Side-chain replacements in a nanobody against a Cryptococcus Inhibitor I9 domain-containing protein

The target, Inhibitor I9 domain-containing protein from Cryptococcus: MQINTRPLYALILLVTVSFLAYAYYHFPSTQLVVLDTMPEQNIIVQFKKTSSSDERQKAISELTSKGAKIVSDDHVDSKLMPFITVSYPKSDFSALENQFGGGSHNAINHLEADQEVRIQ

The starting nanobody, numbered sequentially rather than by an antibody scheme: QVQLQESGGGLVQAGGSLRLSCAASGYISSDFVLGWYRQAPGKEREFVAAINYDGETEYADSVKGRFTISRDNAKNTVYLQMNSLKPEDTAVYYCAAFNFRRNAFFYWGQGTQVTVSS

Predicted complex (target, then binder):
């Protein structure tokens, strides 16, 4: 017998939305800081060599639905190094890494912030 | 931990050649792809060439036919032979090691300057 989890998800969503509304209403300076100070960074999204092209495209769609912007997809079908580069807010990288990183995703192996390289 | 050290950069006239070397120290398994990237001032870092343990290669379109990547697995060293150099090739060239194992990372060298004068 399987338990239907839809009512549980609806309750979790309701509580989450209520908390976010409360925080938004009572902490407007936090909202403003988040909107004004979210510089983006390039993130290398390494795909599993075993993932199919369809799985990679679905993963890319998941990333863009979270607000990632594709910077380069020249290596998406590479035999040696399948990856893309996306742009994403620096402050949100840990959340993105927790969701897609660590090898648990069916298509994505690893996320890594693309190191900014400057003349020494 | 993997450490990468580039060498062979310098100043060269257009049409000339340079050979870059990158020695890798630390643990390097056959799962590592070695390669080269470059970054010109004010531009994003771009791919140049890569080679796997079995000697299969990939090149950026801008360098095909002019650059050749090779590796010596016994020495854990990757080479970039750059011929017919153009001023557009002026950049800091970075050695890279890319590992597809669980929890894999890109490893980067410190870079070597290549300057092509016209």
């Amino acid at each position: 017998m399987q338990i239907n989890t839809r009512p549980l998800y609806a309750l979790i969503l309701l509580v989450t939305v209520s908390f976010l509304a409360y925080a938004y209403y009572h902490f407007p300076s936090t909202q403003l800081v988040v909107l004004d100070t979210m510089p983006e960074q390039n993130i290398i999204v390494q795909f599993k060599k075993t993932s199919s092209s369809d799985e990679r495209q679905k993963a890319i769609s998941e990333l863009t639905s979270k607000g990632a912007k594709i910077v380069s997809d020249d290596h998406v079908d590479s035999k040696l190094m399948p990856f893309i580069t996306v742009s994403y807010p620096k402050s949100d990288f840990s959340a993105l890494e927790n969701q897609f990183g660590g090898g648990s995703h069916n298509a994505i192996n690893h996320l890594e912030a693309d190191q900014e390289v400057r003349i020494q | 931990q993997v450490q990468l050290q580039e060498s062979g950069g310098g100043l060269v006239q257009a049409g000339g050649s340079l050979r870059l070397s990158c020695a890798a120290s630390g643990y390097i398994s056959s799962d590592f792809v070695l390669g080269w990237y470059r970054q010109a001032p004010g531009k994003e870092r771009e791919f140049v060439a890569a080679i796997n343990y079995d000697g299969e290669t990939e090149y950026a379109d801008s360098v095909k036919g002019r650059f050749t990547i090779s590796r010596d697995n016994a020495k854990n060293t990757v080479y970039l032979q750059m011929n017919s150099l153009k001023p557009e090739d002026t950049a800091v060239y970075y050695c890279a090691a890319f590992n597809f194992r669980r929890n894999a990372f890109f490893y980067w060298g410190q870079g070597t300057q290549v300057t092509v004068s016209s």

Nothing here has been measured: every structure and every outcome is a computed prediction.

Mutant 1. We begin with N52I in the nanobody's CDR2, where Asn52 only grazes the target's Leu80. The mutant ranks worse than the starting design, which remains the incumbent. No reliable binding pose emerges, and so faint an original contact does little to explain why.

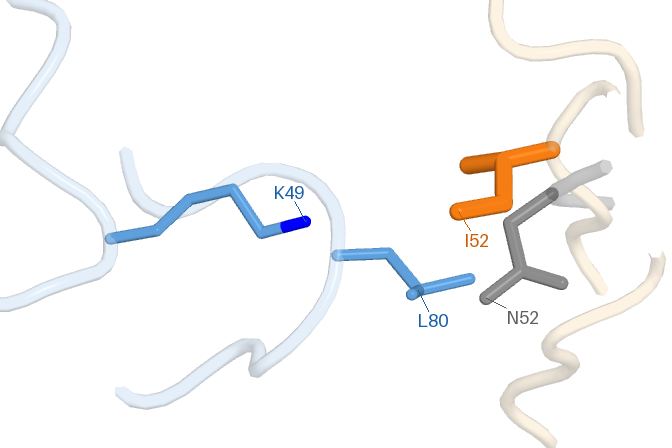
N52I near target Lys49 and Leu80, with the old side chain gray, the new one orange and target residues blue. These views use one predicted model apiece and draw its polar contacts as dashes; only those that persist from model to model count as bonds in the text.

Mutant 2. E58H also falls in CDR2. Glu58 hydrogen-bonds to the target's Ser78 and the backbone of Lys79, and rests against Ser78 and Leu80. The predicted loss is large, and the complex cannot be placed with confidence. Histidine probably lacks the reach and paired oxygens with which glutamate holds this target loop.

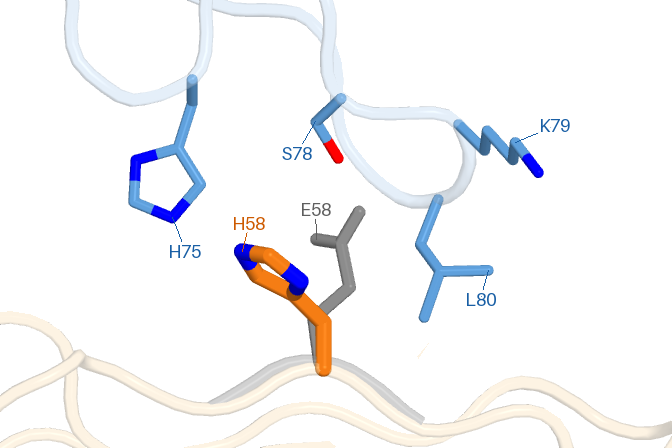
E58H, overlaid on the earlier pose, with target His75, Ser78, Lys79 and Leu80.

Mutant 3. R101G removes a CDR3 side chain that brushes the target's Asn109. This is predicted to be advantageous, and the mutant becomes the incumbent. Gly101 makes only light contact with target Gln46 and Asn109, so the benefit may come from shedding unused bulk or letting the loop bend more freely.

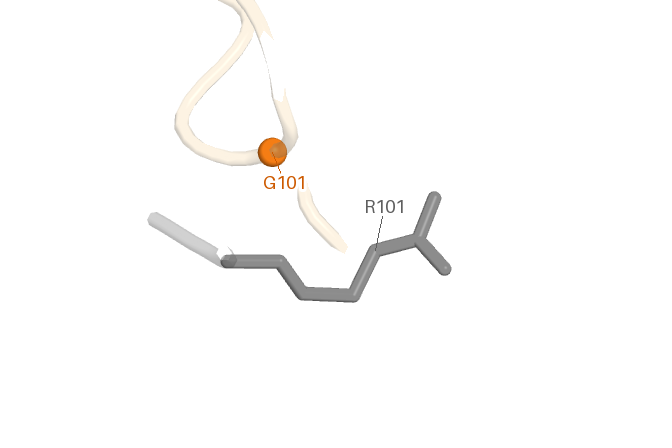
R101G, with no target residue near enough to be drawn.

Mutant 4. F106L replaces a CDR3 ring that lies against the target's Ile44 and Phe83. The replacement is predicted to be tolerated, with no real change, and the incumbent stays. Leucine keeps Ile44 but loses Phe83, while binder Ala104 gains a backbone hydrogen bond to target His110. These differences may roughly cancel.

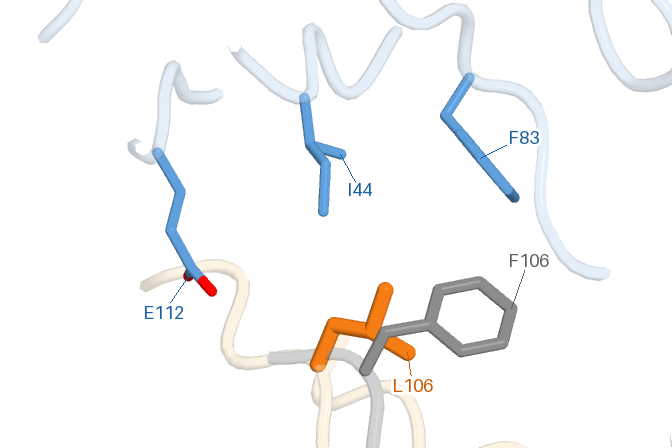
F106L with target Ile44, Phe83 and Glu112.

Mutant 5. In N103S, the outgoing CDR3 asparagine sits at the fringe of the target's His110 and Glu112. The mutant ranks about level with the incumbent and is not kept. Serine skims the same residues, suggesting that either small polar side chain will do, despite some reshuffled packing elsewhere.

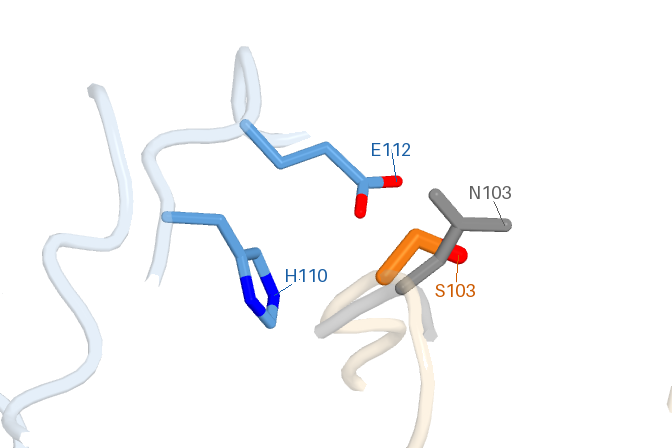
N103S with target His110 and Glu112.

Mutant 6. Next is F100Q+R102Y+F105R, all in CDR3. Phe100 nestles against the target's Gln46, Lys49 and Pro82, while Arg102 grazes His110 and Phe105 grazes Glu112. This mutant is predicted to bind more weakly. The pose moves, Gln100 and Arg105 make only glancing contacts, and Tyr102 makes no lasting one. Losing the ring at 100 is a plausible cause, though the replacements cannot be separated.

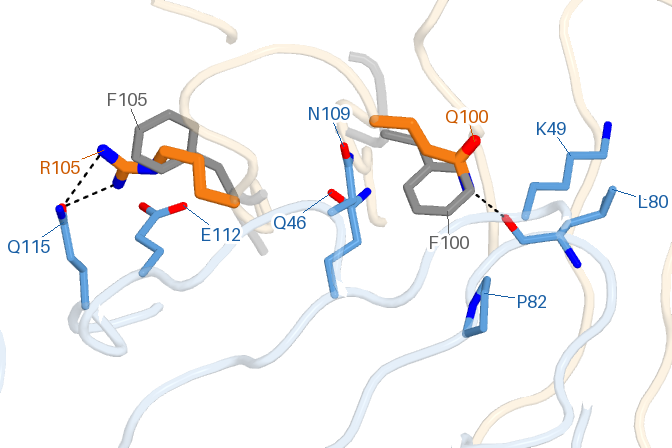
F100Q and F105R with target Gln46, Lys49, Leu80, Pro82, Asn109, Glu112 and Gln115.

Mutant 7. A50W enlarges a CDR2 residue that lightly touches the target's Leu80 and Met81. The result is a predicted loss. Tryptophan reaches target His75, and binder Ala104 gains a backbone hydrogen bond to target Glu112. Added contacts do not explain a loss, but the large ring may crowd this spot.

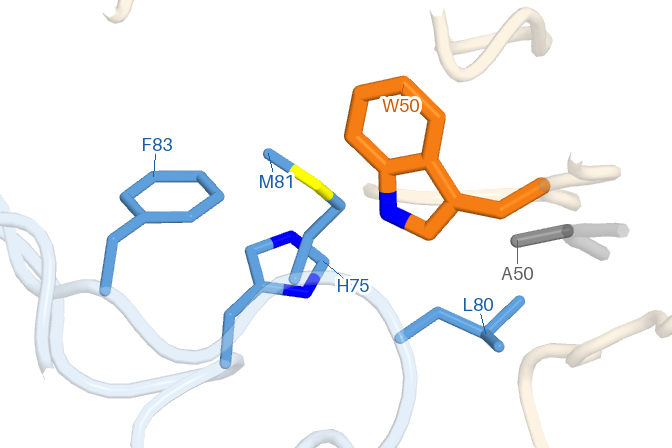
A50W with target His75, Leu80, Met81 and Phe83.

Mutant 8. F98Y+F100Y+F105K exchanges three CDR3 phenylalanines. Phe98 lies on the target's Met81 and Phe83, Phe100 meets Gln46, Lys49 and Pro82, and Phe105 skims Glu112. We get a predicted gain and a new incumbent. Both tyrosines keep the old packing, while Tyr98 hydrogen-bonds to target Gln46, and Tyr100 adds Met81 and bonds to the target backbone at Phe47 and Lys49. Binder Asn99 and Gly101 gain backbone hydrogen bonds to target Gln46 and His110, respectively; Lys105 still only skims Glu112. Tyrosine seems suited to this partly greasy, partly polar surface, but the credit belongs to the set.

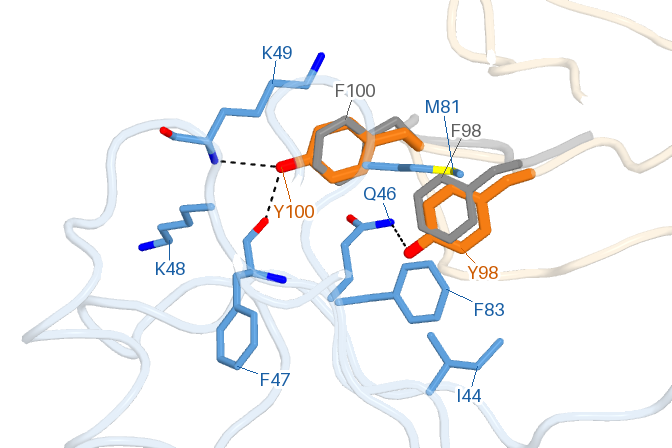
F98Y and F100Y with target Ile44, Gln46, Phe47, Lys48, Lys49, Met81 and Phe83.

Mutant 9. Y100E replaces the tyrosine that sits among the target's Gln46, Lys49, Met81 and Pro82 and bonds to its backbone. The mutant ranks far worse. Glutamate forms a salt bridge with target Lys49, but the ring's contacts vanish and the nanobody shifts. A charge pair apparently cannot substitute for filling this site.

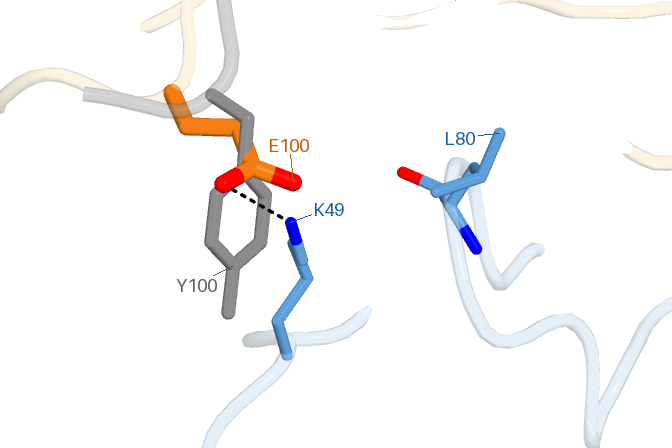
Y100E, with the old binder overlaid on the new pose, beside target Lys49 and Leu80.

Mutant 10. Y100K puts a positive charge in place of the same ring, with its packing and its bonds to the target backbone at Phe47 and Lys49. This is predicted to be severely damaging, and no dependable pose is found. Repulsion from target Lys49 could contribute, but since both charges fare badly, the missing tyrosine is the simpler explanation.

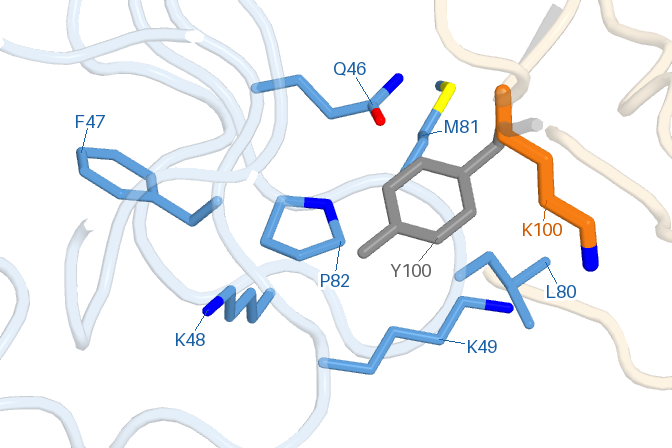
Y100K, overlaid on the earlier pose, with target Gln46, Phe47, Lys48, Lys49, Leu80, Met81 and Pro82.

Mutant 11. Now consider Y98I+Y100E+A104K in CDR3. Tyr98 contacts the target's Gln46, Met81 and Phe83, Tyr100 occupies the site by Lys49 and Pro82, and Ala104 rests on Ile44 and Gln46. The mutant is predicted to bind much more weakly, with no trustworthy pose. Y100E alone already causes a large loss, so we learn little about its companions.

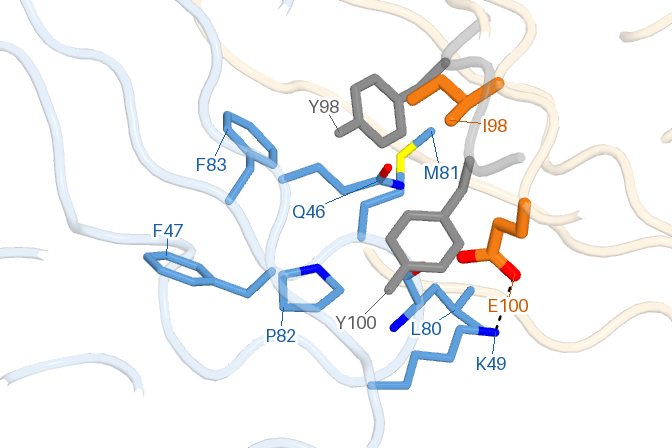
Y98I and Y100E with target Gln46, Phe47, Lys49, Leu80, Met81, Pro82 and Phe83.

Mutant 12. N52D+E58T+Y100F spans CDR2 and CDR3. Asn52 brushes the target's Leu80, Glu58 holds Ser78 and Leu80, and Tyr100 packs and bonds around Lys49. A large predicted loss follows. In a shifted pose, all three new residues lean on target Leu80. Phe100 retains the ring's packing, but the hydrogen bonds from positions 58 and 100 are gone. Those bonds may help fix the orientation, although no single replacement can be blamed.

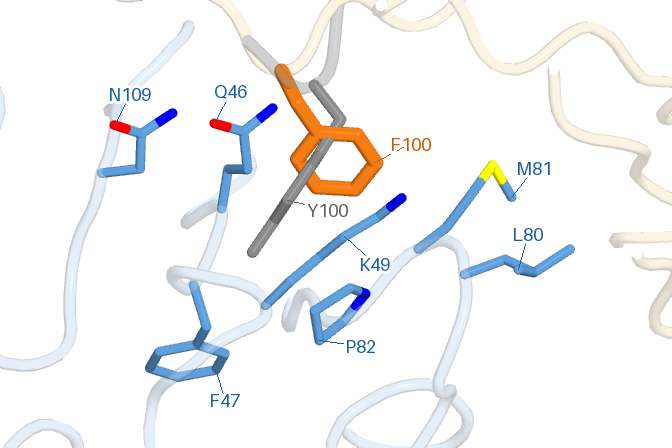
Y100F, with the old binder overlaid on the new pose, among target Gln46, Phe47, Lys49, Leu80, Met81, Pro82 and Asn109.

Mutant 13. With Y100P, proline takes the tyrosine's place against the target's Gln46, Lys49, Met81 and Pro82. It ranks far below the incumbent. Pro100 merely grazes target Asn109, the pose changes, and binder Asn99 loses its backbone bond to target Gln46. Proline probably both empties the site and constrains the loop.

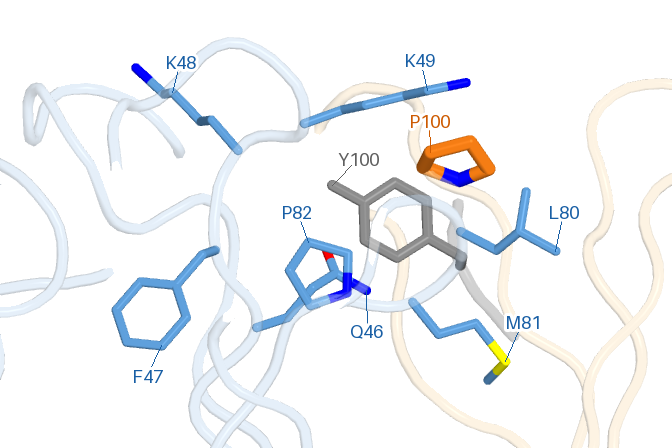
Y100P with target Gln46, Phe47, Lys48, Lys49, Leu80, Met81 and Pro82.

Mutant 14. R102S shortens a CDR3 residue in faint contact with the target's His110. The mutant is predicted to bind more tightly and takes over as incumbent. Serine's own contact is just as faint, but binder Glu58 gains a hydrogen bond to the backbone of target Leu80, and binder Ala104 a backbone bond to target Glu112. Tyr100 trades its bond to the target backbone at Lys49 for one at Pro82. A smaller residue may let the loop settle better.

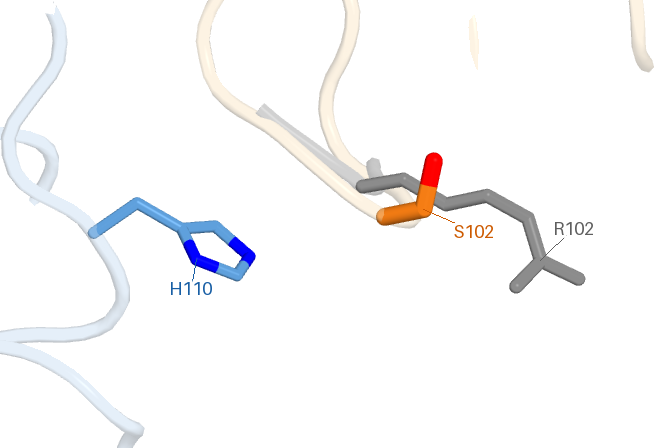
R102S with target His110.

Mutant 15. A50P+Y98L+G101A again alters CDR2 and CDR3. Ala50 grazes the target's Leu80 and Met81, Tyr98 contacts Ile44, Gln46, Met81 and Phe83, and the Gly101 backbone bonds to His110. The combination is predicted to be very damaging. The nanobody moves: Pro50 meets target Leu80, Leu98 keeps Gln46 and Met81 without a hydrogen bond, and Ala101 has no steady partner. Reduced packing and a stiffer backbone could each contribute.

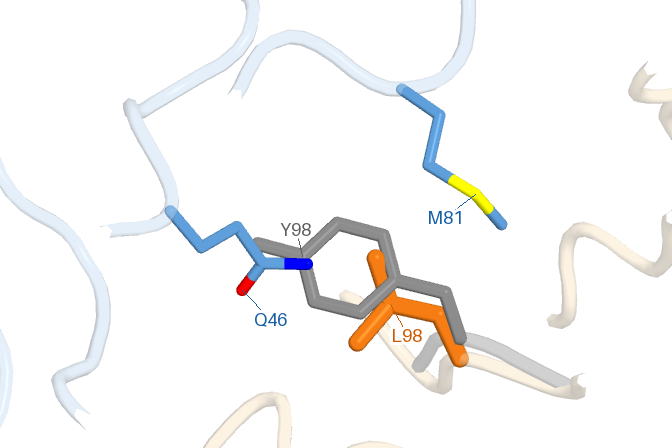
Y98L, with the old binder overlaid on the new pose, beside target Gln46 and Met81.

Mutant 16. E56Y changes a CDR2 glutamate that hardly reaches the target's Leu80. The predicted loss is large. Tyrosine does no more locally, yet the pose shifts, parting the binder's framework residues Tyr37 and Phe47 from their hydrogen bond to target His75 and packing on Met81, respectively. The local contacts do not explain this disruption.

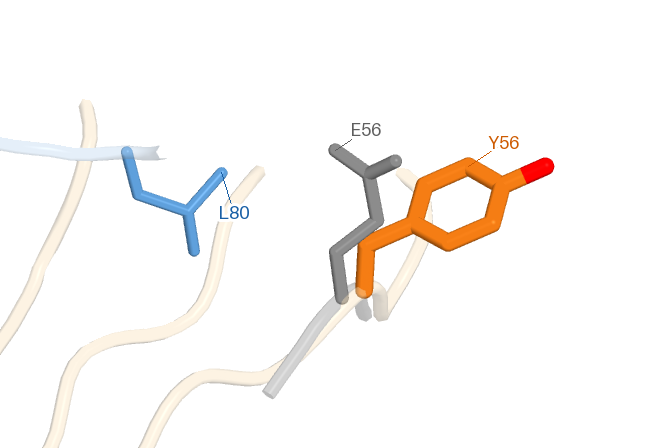
E56Y with target Leu80.

Mutant 17. S102H replaces the CDR3 serine that skims the target's His110. This ranks worse. Histidine makes the same light contact, but target Glu112 loses both its backbone bond with binder Ala104 and a salt bridge with binder Lys105. As with arginine, bulk at 102 seems to hinder neighboring residues.

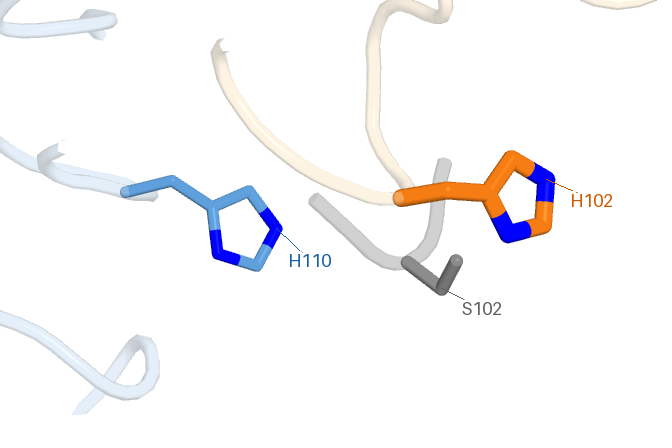
S102H with target His110.

Mutant 18. In A50F+I51L+F106M, CDR2's Ala50 and Ile51 lie at the edge of the target's Leu80, with Ala50 also near Met81, while CDR3's Phe106 covers Ile44 and Phe83. Binding is predicted to be far weaker. In a rearranged complex, Phe50 presses on target Leu80, Met81 and Phe83, Leu51 has no stable contact, and Met106 moves to Met81 and Glu112. Crowding at 50 would fit the tryptophan result, but is not isolated here.

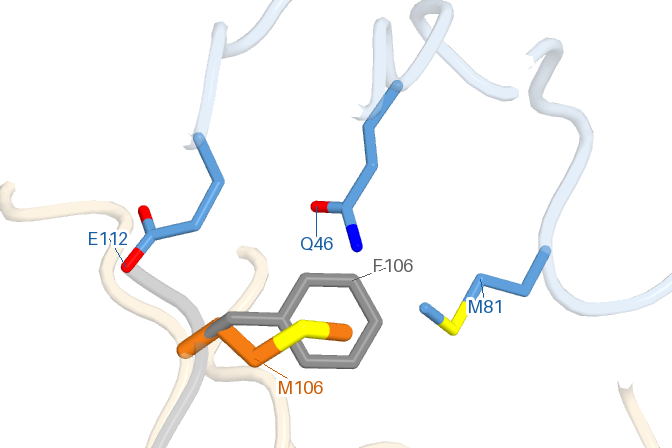
F106M, with the old binder overlaid on the new pose, beside target Gln46, Met81 and Glu112.

Mutant 19. E56D+N103G+K105F combines a CDR2 replacement with two in CDR3. Glu56 grazes the target's Leu80, Asn103 brushes Gln46, His110 and Glu112, and Lys105 forms the salt bridge to Glu112. The outcome is a predicted loss. Asp56 and Gly103 stay peripheral, while Phe105 spreads across target Ile44, Gln46, His110, Leu111 and Glu112. However, the salt bridge disappears, the pose shifts, and both CDR3 tyrosines lose contacts, which may outweigh the new packing.

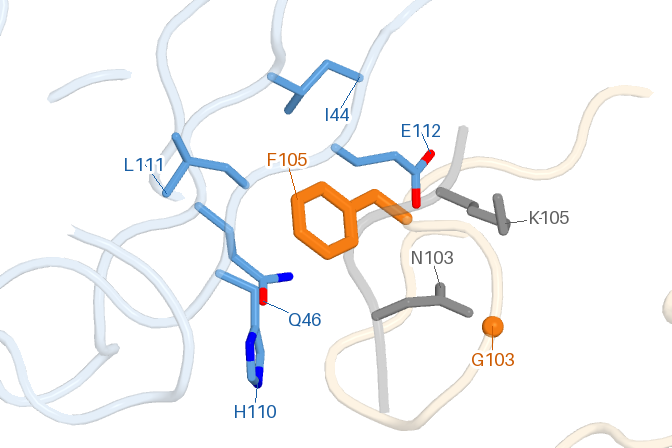
N103G and K105F with target Ile44, Gln46, His110, Leu111 and Glu112.

The best design is mutant 14, carrying F98Y+F100Y+R101G+R102S+F105K. It ranks far better than the start and has a confidently predicted interface.

Its sequence is: QVQLQESGGGLVQAGGSLRLSCAASGYISSDFVLGWYRQAPGKEREFVAAINYDGETEYADSVKGRFTISRDNAKNTVYLQMNSLKPEDTAVYYCAAYNYGSNAKFYWGQGTQVTVSS

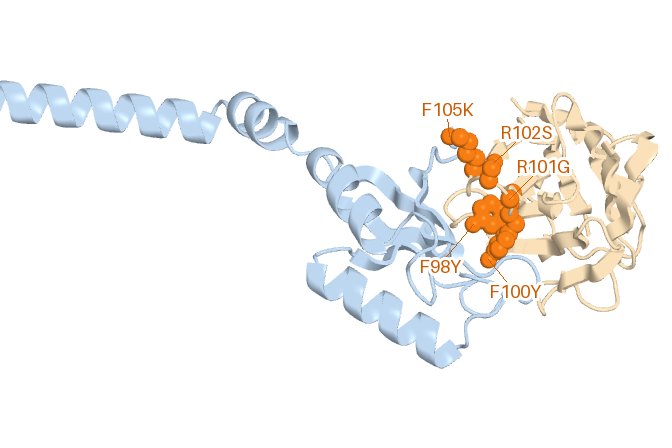
The final complex, with the target pale blue, the binder pale orange and the side chains that differ from the start as orange spheres.

So what does this target want from a binder? The predictions favor aromatic rings that can also hydrogen-bond at the heart of CDR3. Tyr98 covers the target's Ile44, Met81 and Phe83 and bonds to Gln46. Tyr100 fits among the target's Gln46, Lys49, Met81 and Pro82 and bonds to its backbone. A hydrophobic residue at 106, phenylalanine or leucine, adds packing on target Ile44.

Around this core, the predictions favor small residues, Gly101 and Ser102, in a loop whose backbone bonds to target Gln46, His110 and Glu112. Lys105 pairs with target Glu112, though its benefit is never tested alone. On the other flank, binder Glu58 holds the target loop from Ser78 to Leu80, framework Tyr37 and Phe47 meet target His75, and binder Val33 and Phe47 rest on target Met81.

The predictions argue against a charge or proline at binder position 100, histidine at 58, isoleucine at 52, tyrosine at 56, and bulky side chains at 50, 101 or 102. They also give little reward to extra contacts that come at the cost of the established pose and its hydrogen bonds.